# Designing an antibody Fv against a helix-turn-helix protein

The target is a helix-turn-helix protein from an unclassified Rathayibacter, or possibly one domain of it.

Target sequence: MPLEEIDPVNRAMADELVARYKGKRLNQAQLVEATGINATTMQRIMAGKSAVYVAQLFSLARALETSPEAIVEGAVRRLGDEA

The binder is an antibody Fv, starting from: VH: QVQLQESGPGLVAPSQSLSITCTVSGFSLTTYSVNWVRQPPGKGLEWLGMIYIDGSAYYNSALKSRLSISKDNSKSQVFLKMNSLHTDDTARYYCARLPYGPRAYWGQGTTVTVSS VL: DIVLTQSPASLSASVGETVTITCRASGNVYNSLAWYQQKQGKSPQLLVYYASRLADGVPSRFSGSGSGTQYSLKINSLQPDDFGSYYCQHDYYMTTFGGGTKLEIK

Backbone model:
Amino acid sequence: MPLEEIDPVNRAMADELVARYKGKRLNQAQLVEATGINATTMQRIMAGKSAVYVAQLFSLARALETSPEAIVEGAVRRLGDEA
Amino acid sequence: QVQLQESGPGLVAPSQSLSITCTVSGFSLTTYSVNWVRQPPGKGLEWLGMIYIDGSAYYNSALKSRLSISKDNSKSQVFLKMNSLHTDDTARYYCARLPYGPRAYWGQGTTVTVSS
Amino acid sequence: DIVLTQSPASLSASVGETVTITCRASGNVYNSLAWYQQKQGKSPQLLVYYASRLADGVPSRFSGSGSGTQYSLKINSLQPDDFGSYYCQHDYYMTTFGGGTKLEIK
């Protein structure tokens, strides 16, 4: 059967989050510890396979030393680029 | 109420090591990273490195071989060490909590002169 | 590594003029770009964060703009207190600073 479909919004959020944490030379294990989001959920978020809940967005923003709105703005920009 | 303050040696001989302490207040080192930045006289700002909340340190690639950053969360102190000093390392050294929002916090800086 | 190139390196202007300083990034920094003002002998002071948002207490005659790899700081109606050095800085990747722009009274 078909490969798992990825919601464009989840993909844009994942791409933004991955760019930010790799740019800061962090890894997912550091983010798991900083946010309390379990490793399986973190992997799926970063692969675009799970939505980011609001509470998770806030904790990720803090761990990445940015604001939730900056992450959302980055994801919105990526969605516009796909068009 | 967020404050950072640098304390360093002032004058250091070439080939020796520099140690600077940043004492912070008004925030926890387990919540925010701290960055080190220097500025030679009459020149621009140069990022040296930072220490993340988990104690991992990251460095300017041009200086990485000579730098070490560590911290003591319970004392609210961040430490910068630089080995093998040259006269070109003469600068004002800052610690800073750089912005993720509408405010940035810098120490006043401490001047380090590398001279015989 | 992302390199930030500021232009001009120095600029002379008169009180009341409007000036624009630019910062070009060697790769996309996704609006994670800040502007600082530094007076001689003092620590840098934040003016703009996230490309276009004014820091607390900064007068509205300062404005930031841009996206992607091109960013600008505009200062309308220059005041005597605005002369000094200006730096751009990004933290989307490893932090780097632009080379600076010295703004001098004409």

The site spans several helices, with charged residues such as Arg20, Lys24, Glu69 and Arg77, and loops carrying Arg25, Leu26, Glu65 and Thr66. Binder residues are labelled heavy or light; all others are the target's. Numbering runs sequentially along each chain. Every structure and binding outcome here is computed, and none is measured.

## Trial 1: light Asn31Lys + light Tyr92Leu

Light Asn31 hydrogen-bonds to Arg77, while light Tyr92 bonds to Glu16 and Arg78 and rests against Ala19 and Arg20. Upon these substitutions, the complex is predicted to form far less readily, so the starting design stays. No reliable pose emerges. Lysine may repel Arg77, and leucine lacks tyrosine's hydroxyl, but their effects cannot be separated.

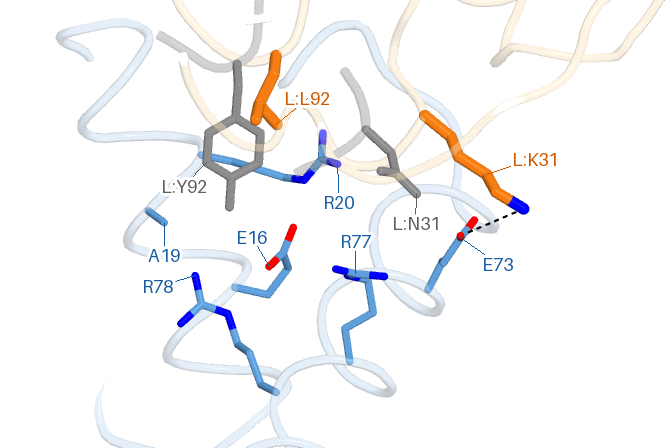
Light Asn31Lys and Tyr92Leu, old side chains gray and new ones orange, with the target's Glu16, Arg20, Arg77 and Arg78 in blue. Here and below, any dashes link polar atoms that lie close in one sampled model; a bond that most other predictions lack is treated as absent in the text.

## Trial 2: heavy Tyr52Val

Heavy Tyr52 lies against Leu26 and hydrogen-bonds to the Ala63 backbone. Valine here seems highly unfavorable to predicted binding. The binder cannot be placed with confidence. Valine probably falls short of Leu26, and its side chain cannot hydrogen-bond.

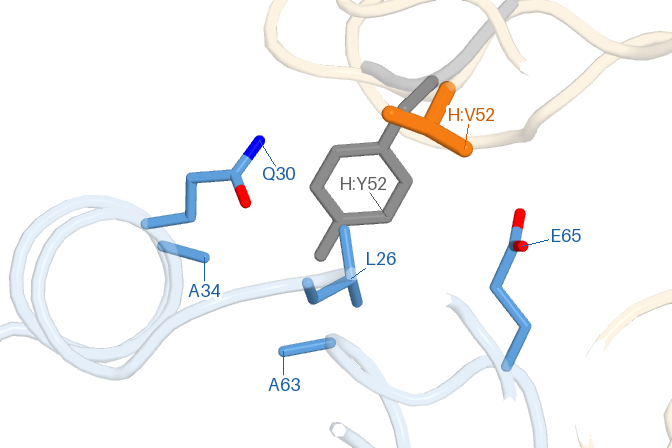
Heavy Tyr52Val laid onto the earlier pose, near Leu26 and Ala63.

## Trial 3: heavy Tyr52Leu + light Met94Glu

Heavy Tyr52 meets Leu26 and Ala63; light Met94 leans on Arg25 and bonds backbone to backbone with Gly23. Here is what the pair does: it sharply lowers predicted affinity. The pose is uncertain. Glutamate might complement Arg25, but any benefit is apparently outweighed, perhaps by lost packing at either position.

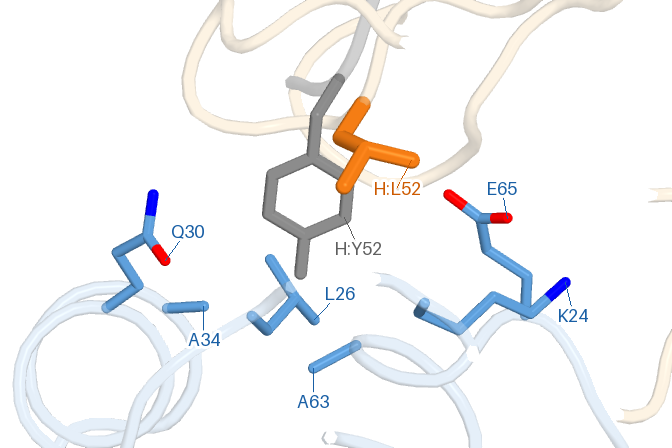
Heavy Tyr52Leu with Lys24, Leu26 and Ala63.

## Trial 4: heavy Ile53Phe + light Tyr30Met

Heavy Ile53 only grazes Ala34, as light Tyr30 does Arg20 and Arg78. Should this pair be adopted, the target is expected to be held more tightly, and the variant becomes the best design so far.

Heavy Phe53 spreads across Gln30, Glu33 and Ala34, whereas light Met30 makes only glancing contacts. Heavy Tyr52 shifts its hydrogen bond to the Lys24 backbone, and heavy Asp54 comes near the like-charged Glu33. The ring's coverage of the helix is a plausible cause, though neither substitution is tested alone.

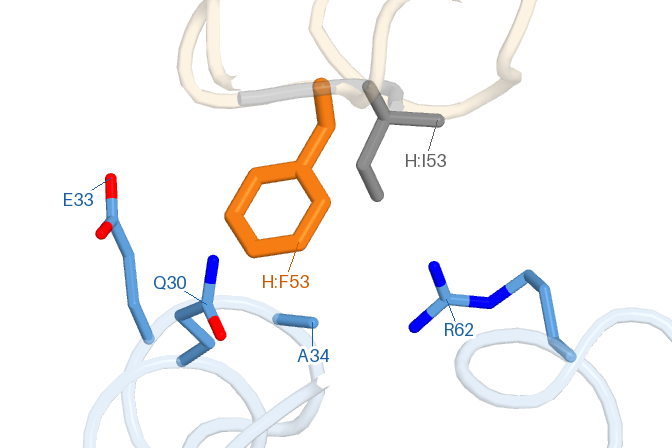
Heavy Ile53Phe with Gln30, Glu33 and Ala34.

## Trial 5: light Met94Gln

Light Met94 now lies along Lys24 and Arg25. Owing to this substitution, the modelled complex weakens. Glutamine merely brushes Arg25, although light Asp91 gains a salt bridge to Lys24. Nonpolar methionine probably suits the hydrocarbon stems of these basic residues better.

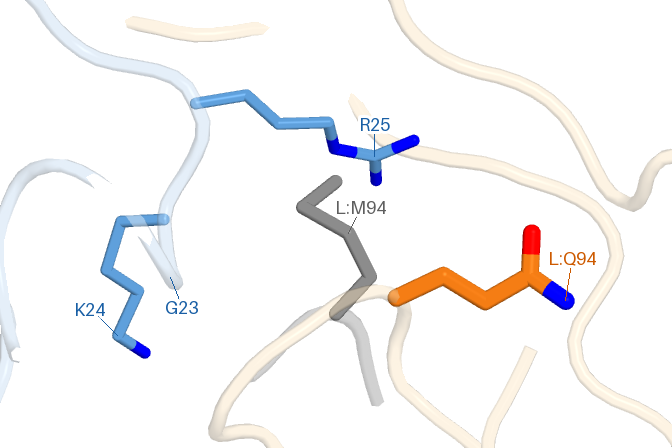
Light Met94Gln with Gly23, Lys24 and Arg25.

## Trial 6: heavy Tyr32Asn + light Tyr92Asn

Heavy Tyr32 skims Glu65, and light Tyr92 presses against Arg20. This variant loses predicted affinity. Heavy Asn32 still skims Glu65, but light Asn92 gives up Arg20 for faint contact with Ala19 and Gly23. Lost aromatic packing is a likely cause, although polar contacts also rearrange elsewhere.

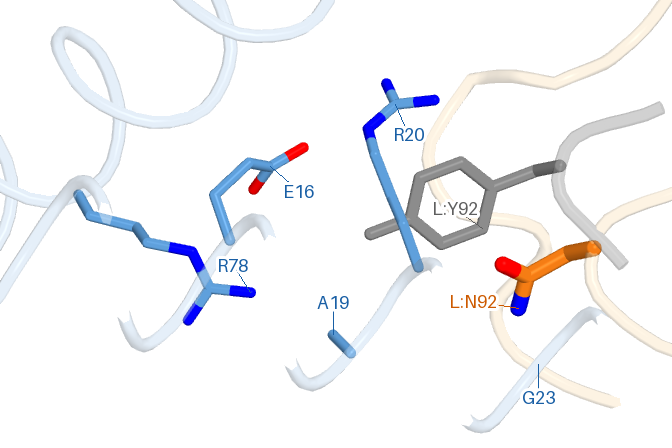
Light Tyr92Asn with Ala19, Arg20 and Gly23.

## Trial 7: heavy Asp54Asn + heavy Ser56Thr

Both original residues hydrogen-bond to Gln30, and heavy Asp54 sits near Glu33. Upon these substitutions, the complex is predicted to form far less readily. There is no dependable pose to explain why. Removing a repulsion looks helpful, but the bonds to Gln30 may demand precise geometry.

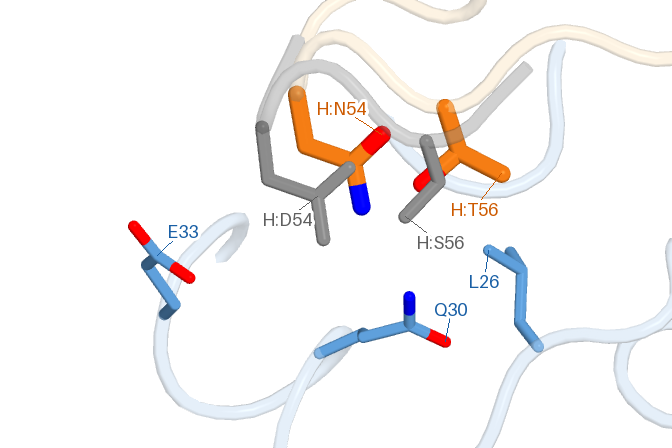
Heavy Asp54Asn and Ser56Thr with Leu26, Gln30 and Glu33.

## Trial 8: heavy Asp54Glu + heavy Tyr100Lys

Heavy Asp54 bonds to Gln30, and heavy Tyr100 covers Glu65 and Thr66. Placed in the best design so far, the pair seems strongly unfavorable to computed binding. The new contacts are uncertain. The longer acid may misalign with Gln30, or lysine may be a poor replacement for a flat ring, despite the nearby Glu65.

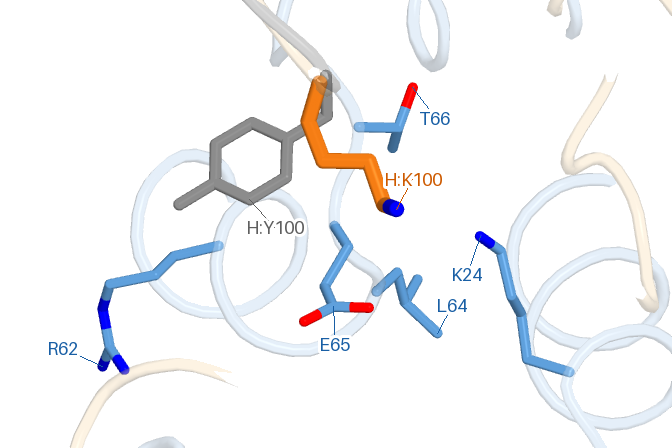
Heavy Tyr100Lys laid onto the earlier pose, near Glu65 and Thr66.

## Trial 9: heavy Tyr52Gly + light Met94Pro

Heavy Tyr52 engages Lys24 and Leu26, and light Met94 contacts Lys24 and Arg25. The effect on this binder is a steep drop in predicted affinity. No trustworthy pose results. Glycine removes the side chain and proline constrains the backbone, so either could loosen the hold on this stretch.

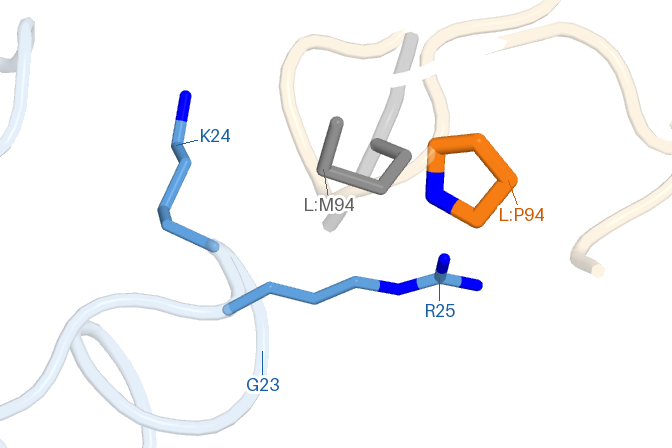
Light Met94Pro laid onto the earlier pose, near Gly23, Lys24 and Arg25.

## Trial 10: heavy Leu98Phe + light Tyr93Gly

Heavy Leu98 has no consistent target contact, and light Tyr93 sits against Gly23. With this pair adopted, the target is expected to be held more tightly, so both substitutions are carried forward.

Heavy Phe98 also lacks consistent contact, and light Gly93 scarcely reaches Gly23 and Lys24. Light Asp91 gains a salt bridge to Lys24, but that also happens in trials 5 and 6. The contacts therefore leave the gain unexplained; a change in loop shape is possible.

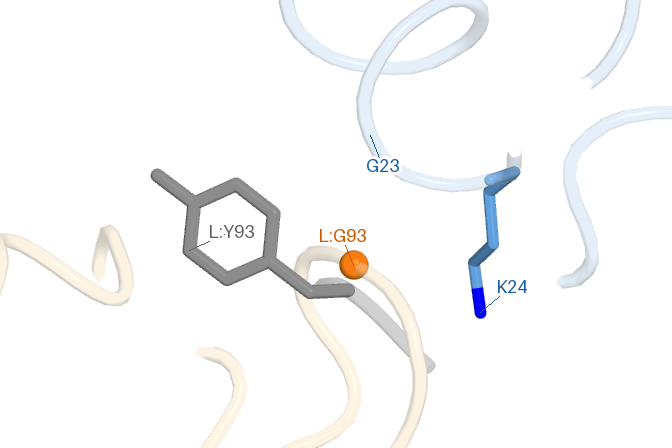
Light Tyr93Gly with Gly23 and Lys24.

## Trial 11: heavy Ser33His

Heavy Ser33 hydrogen-bonds to Glu65 through both backbone and side chain. Owing to this substitution, the modelled complex weakens greatly. Histidine rests on Glu65 and bonds to the Ala63 backbone, while the light Asp91 salt bridge disappears. New contacts, including a bond from heavy Asn35 to Glu65, apparently cannot replace serine's close fit.

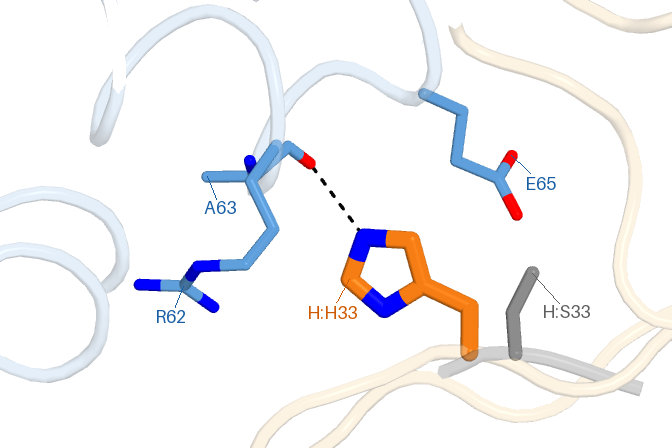
Heavy Ser33His with Arg62, Ala63 and Glu65.

## Trial 12: heavy Tyr52Leu + light Met30Gly

Heavy Tyr52 bonds to the Lys24 backbone and lies against Lys24 and Leu26; light Met30 now contacts Gly74. This variant loses much predicted affinity. Leucine keeps Leu26 but loses Lys24, and glycine only grazes Arg20. The salt bridge from light Asp1 to Arg25 also goes. Either smaller residue could contribute.

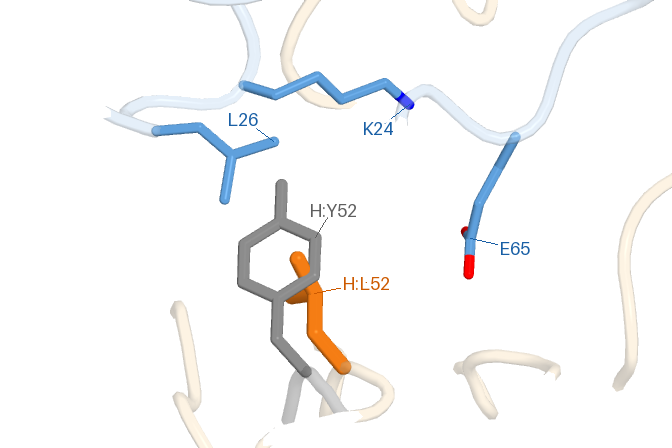
Heavy Tyr52Leu with Lys24, Leu26 and Glu65.

## Trial 13: heavy Tyr52Leu + light Asn31Thr

Heavy Tyr52 holds Lys24 and Leu26, while light Asn31 by now only brushes Arg77. Upon these substitutions, the complex is predicted to form much less readily. Threonine brushes Arg77 similarly, leucine again loses Lys24, and other contacts shift. The recurring pattern suggests that a hydrophobic side chain alone is insufficient at heavy 52.

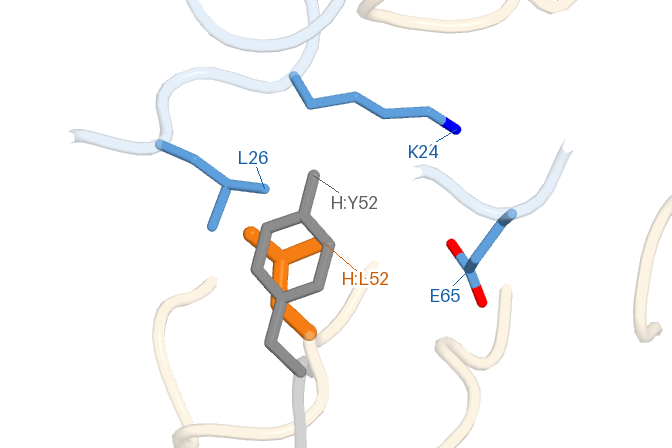
Heavy Tyr52Leu beside Lys24, Leu26 and Glu65.

## Trial 14: heavy Tyr58Trp + light Asn31Tyr

Heavy Tyr58 lies on Arg25 and bonds to its backbone; light Asn31 hardly reaches Arg77. The pair seems about neutral for predicted binding and is not kept. Tryptophan retains the packing without the hydrogen bond, while light Tyr31 both packs against and bonds to Arg77. Light Tyr50 loses a bond to Glu73. Gains and losses may cancel.

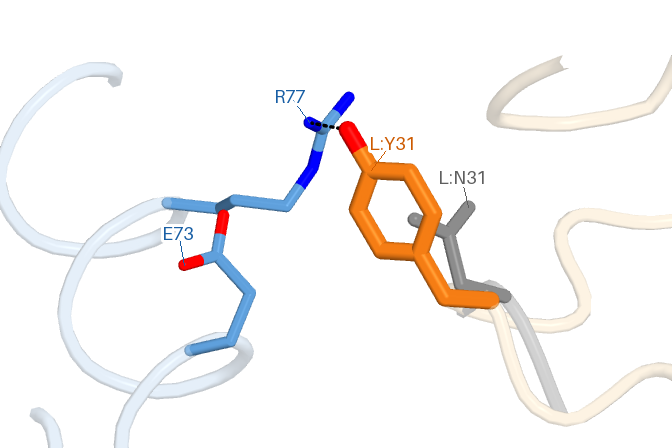
Light Asn31Tyr with Glu73 and Arg77.

## Trial 15: heavy Phe53Ser + heavy Tyr100Leu

Heavy Phe53 covers Gln30, Glu33 and Ala34, and heavy Tyr100 covers Glu65 and Thr66. Here is what the pair does: it greatly lowers computed affinity. The binder's placement is uncertain. Removing both rings probably sacrifices packing, though each one's share is unknown.

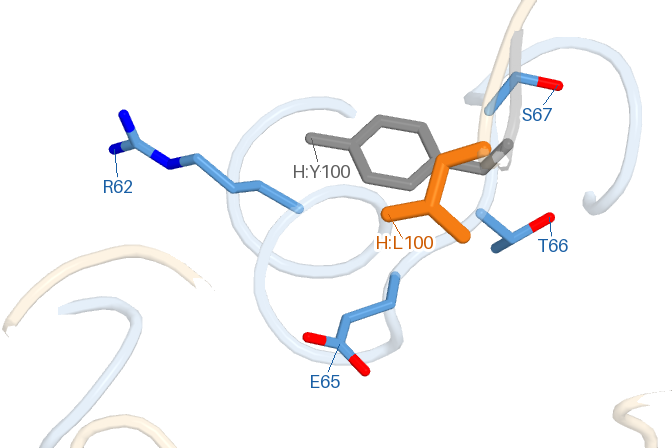
Heavy Tyr100Leu laid onto the earlier pose, near Glu65 and Thr66.

## Trial 16: light Ser32Glu

Light Ser32 makes only marginal contact with Arg20. Should glutamate be adopted, the target is expected to be held more tightly, and this becomes the best design so far. Light Glu32 lies along Arg20, forms a salt bridge with it and hydrogen-bonds to Thr66. Its added reach and negative charge likely explain the gain.

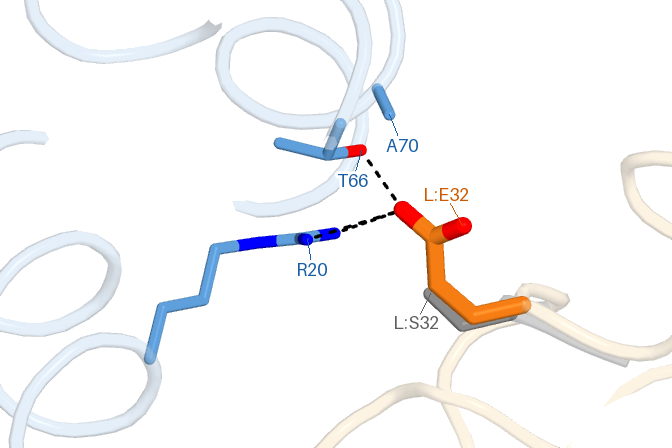
Light Ser32Glu with Arg20, Thr66 and Ala70.

## Trial 17: heavy Ser33Phe

Heavy Ser33 still bonds to Glu65 through its backbone and hydroxyl. Owing to this substitution, the modelled complex weakens severely. Phenylalanine touches Glu65 without those bonds, and light Asp91 ends up near that like-charged residue. As with histidine, a bulky ring seems to disrupt a snug polar contact.

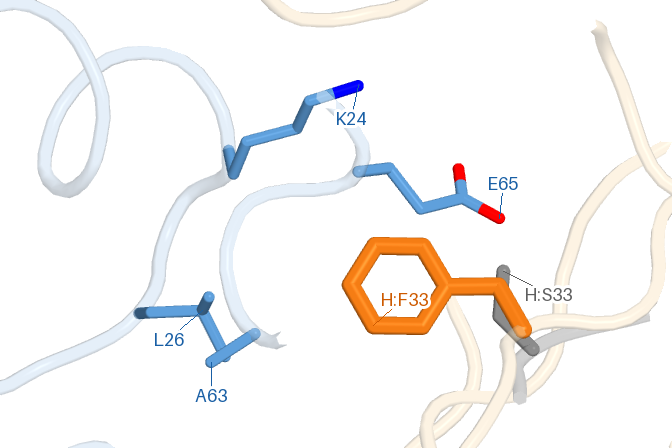
Heavy Ser33Phe with Lys24, Leu26, Ala63 and Glu65.

## The final design

The overall best comes from trial 16 and carries heavy Ile53Phe + Leu98Phe and light Tyr30Met + Ser32Glu + Tyr93Gly. It is predicted to bind far better than the start, with a confidently modelled interface.

Final sequence: VH: QVQLQESGPGLVAPSQSLSITCTVSGFSLTTYSVNWVRQPPGKGLEWLGMIYFDGSAYYNSALKSRLSISKDNSKSQVFLKMNSLHTDDTARYYCARFPYGPRAYWGQGTTVTVSS VL: DIVLTQSPASLSASVGETVTITCRASGNVMNELAWYQQKQGKSPQLLVYYASRLADGVPSRFSGSGSGTQYSLKINSLQPDDFGSYYCQHDYGMTTFGGGTKLEIK

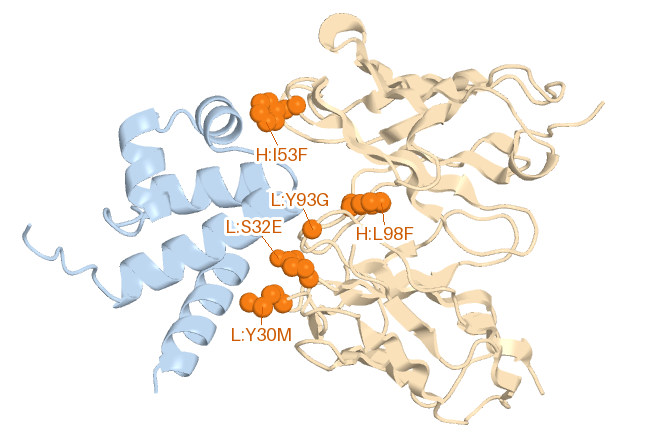
The final complex, target pale blue and binder pale orange, with side chains that differ from the start as orange spheres.

## What this target wants

On the heavy chain, the predictions favor a small hydrogen-bonding serine at 33 for Glu65, and tyrosine at 52 to combine packing on Leu26 with a bond to the target's backbone. Paired substitutions suggest, less directly, keeping rings at heavy 53 and 100, and heavy Asp54 and Ser56 around Gln30. An aromatic residue at heavy 58 covers Arg25.

On the light chain, they favor glutamate at 32 for Arg20 and Thr66, methionine at 94 along Lys24 and Arg25, and probably tyrosine at 92 against Arg20. Heavy Phe98 and light Gly93 are favored together, for unclear reasons.

The predictions argue against bulk at heavy 33, smaller side chains at heavy 52, and trading well-packed rings or methionine for polar residues merely because the target's surface is charged.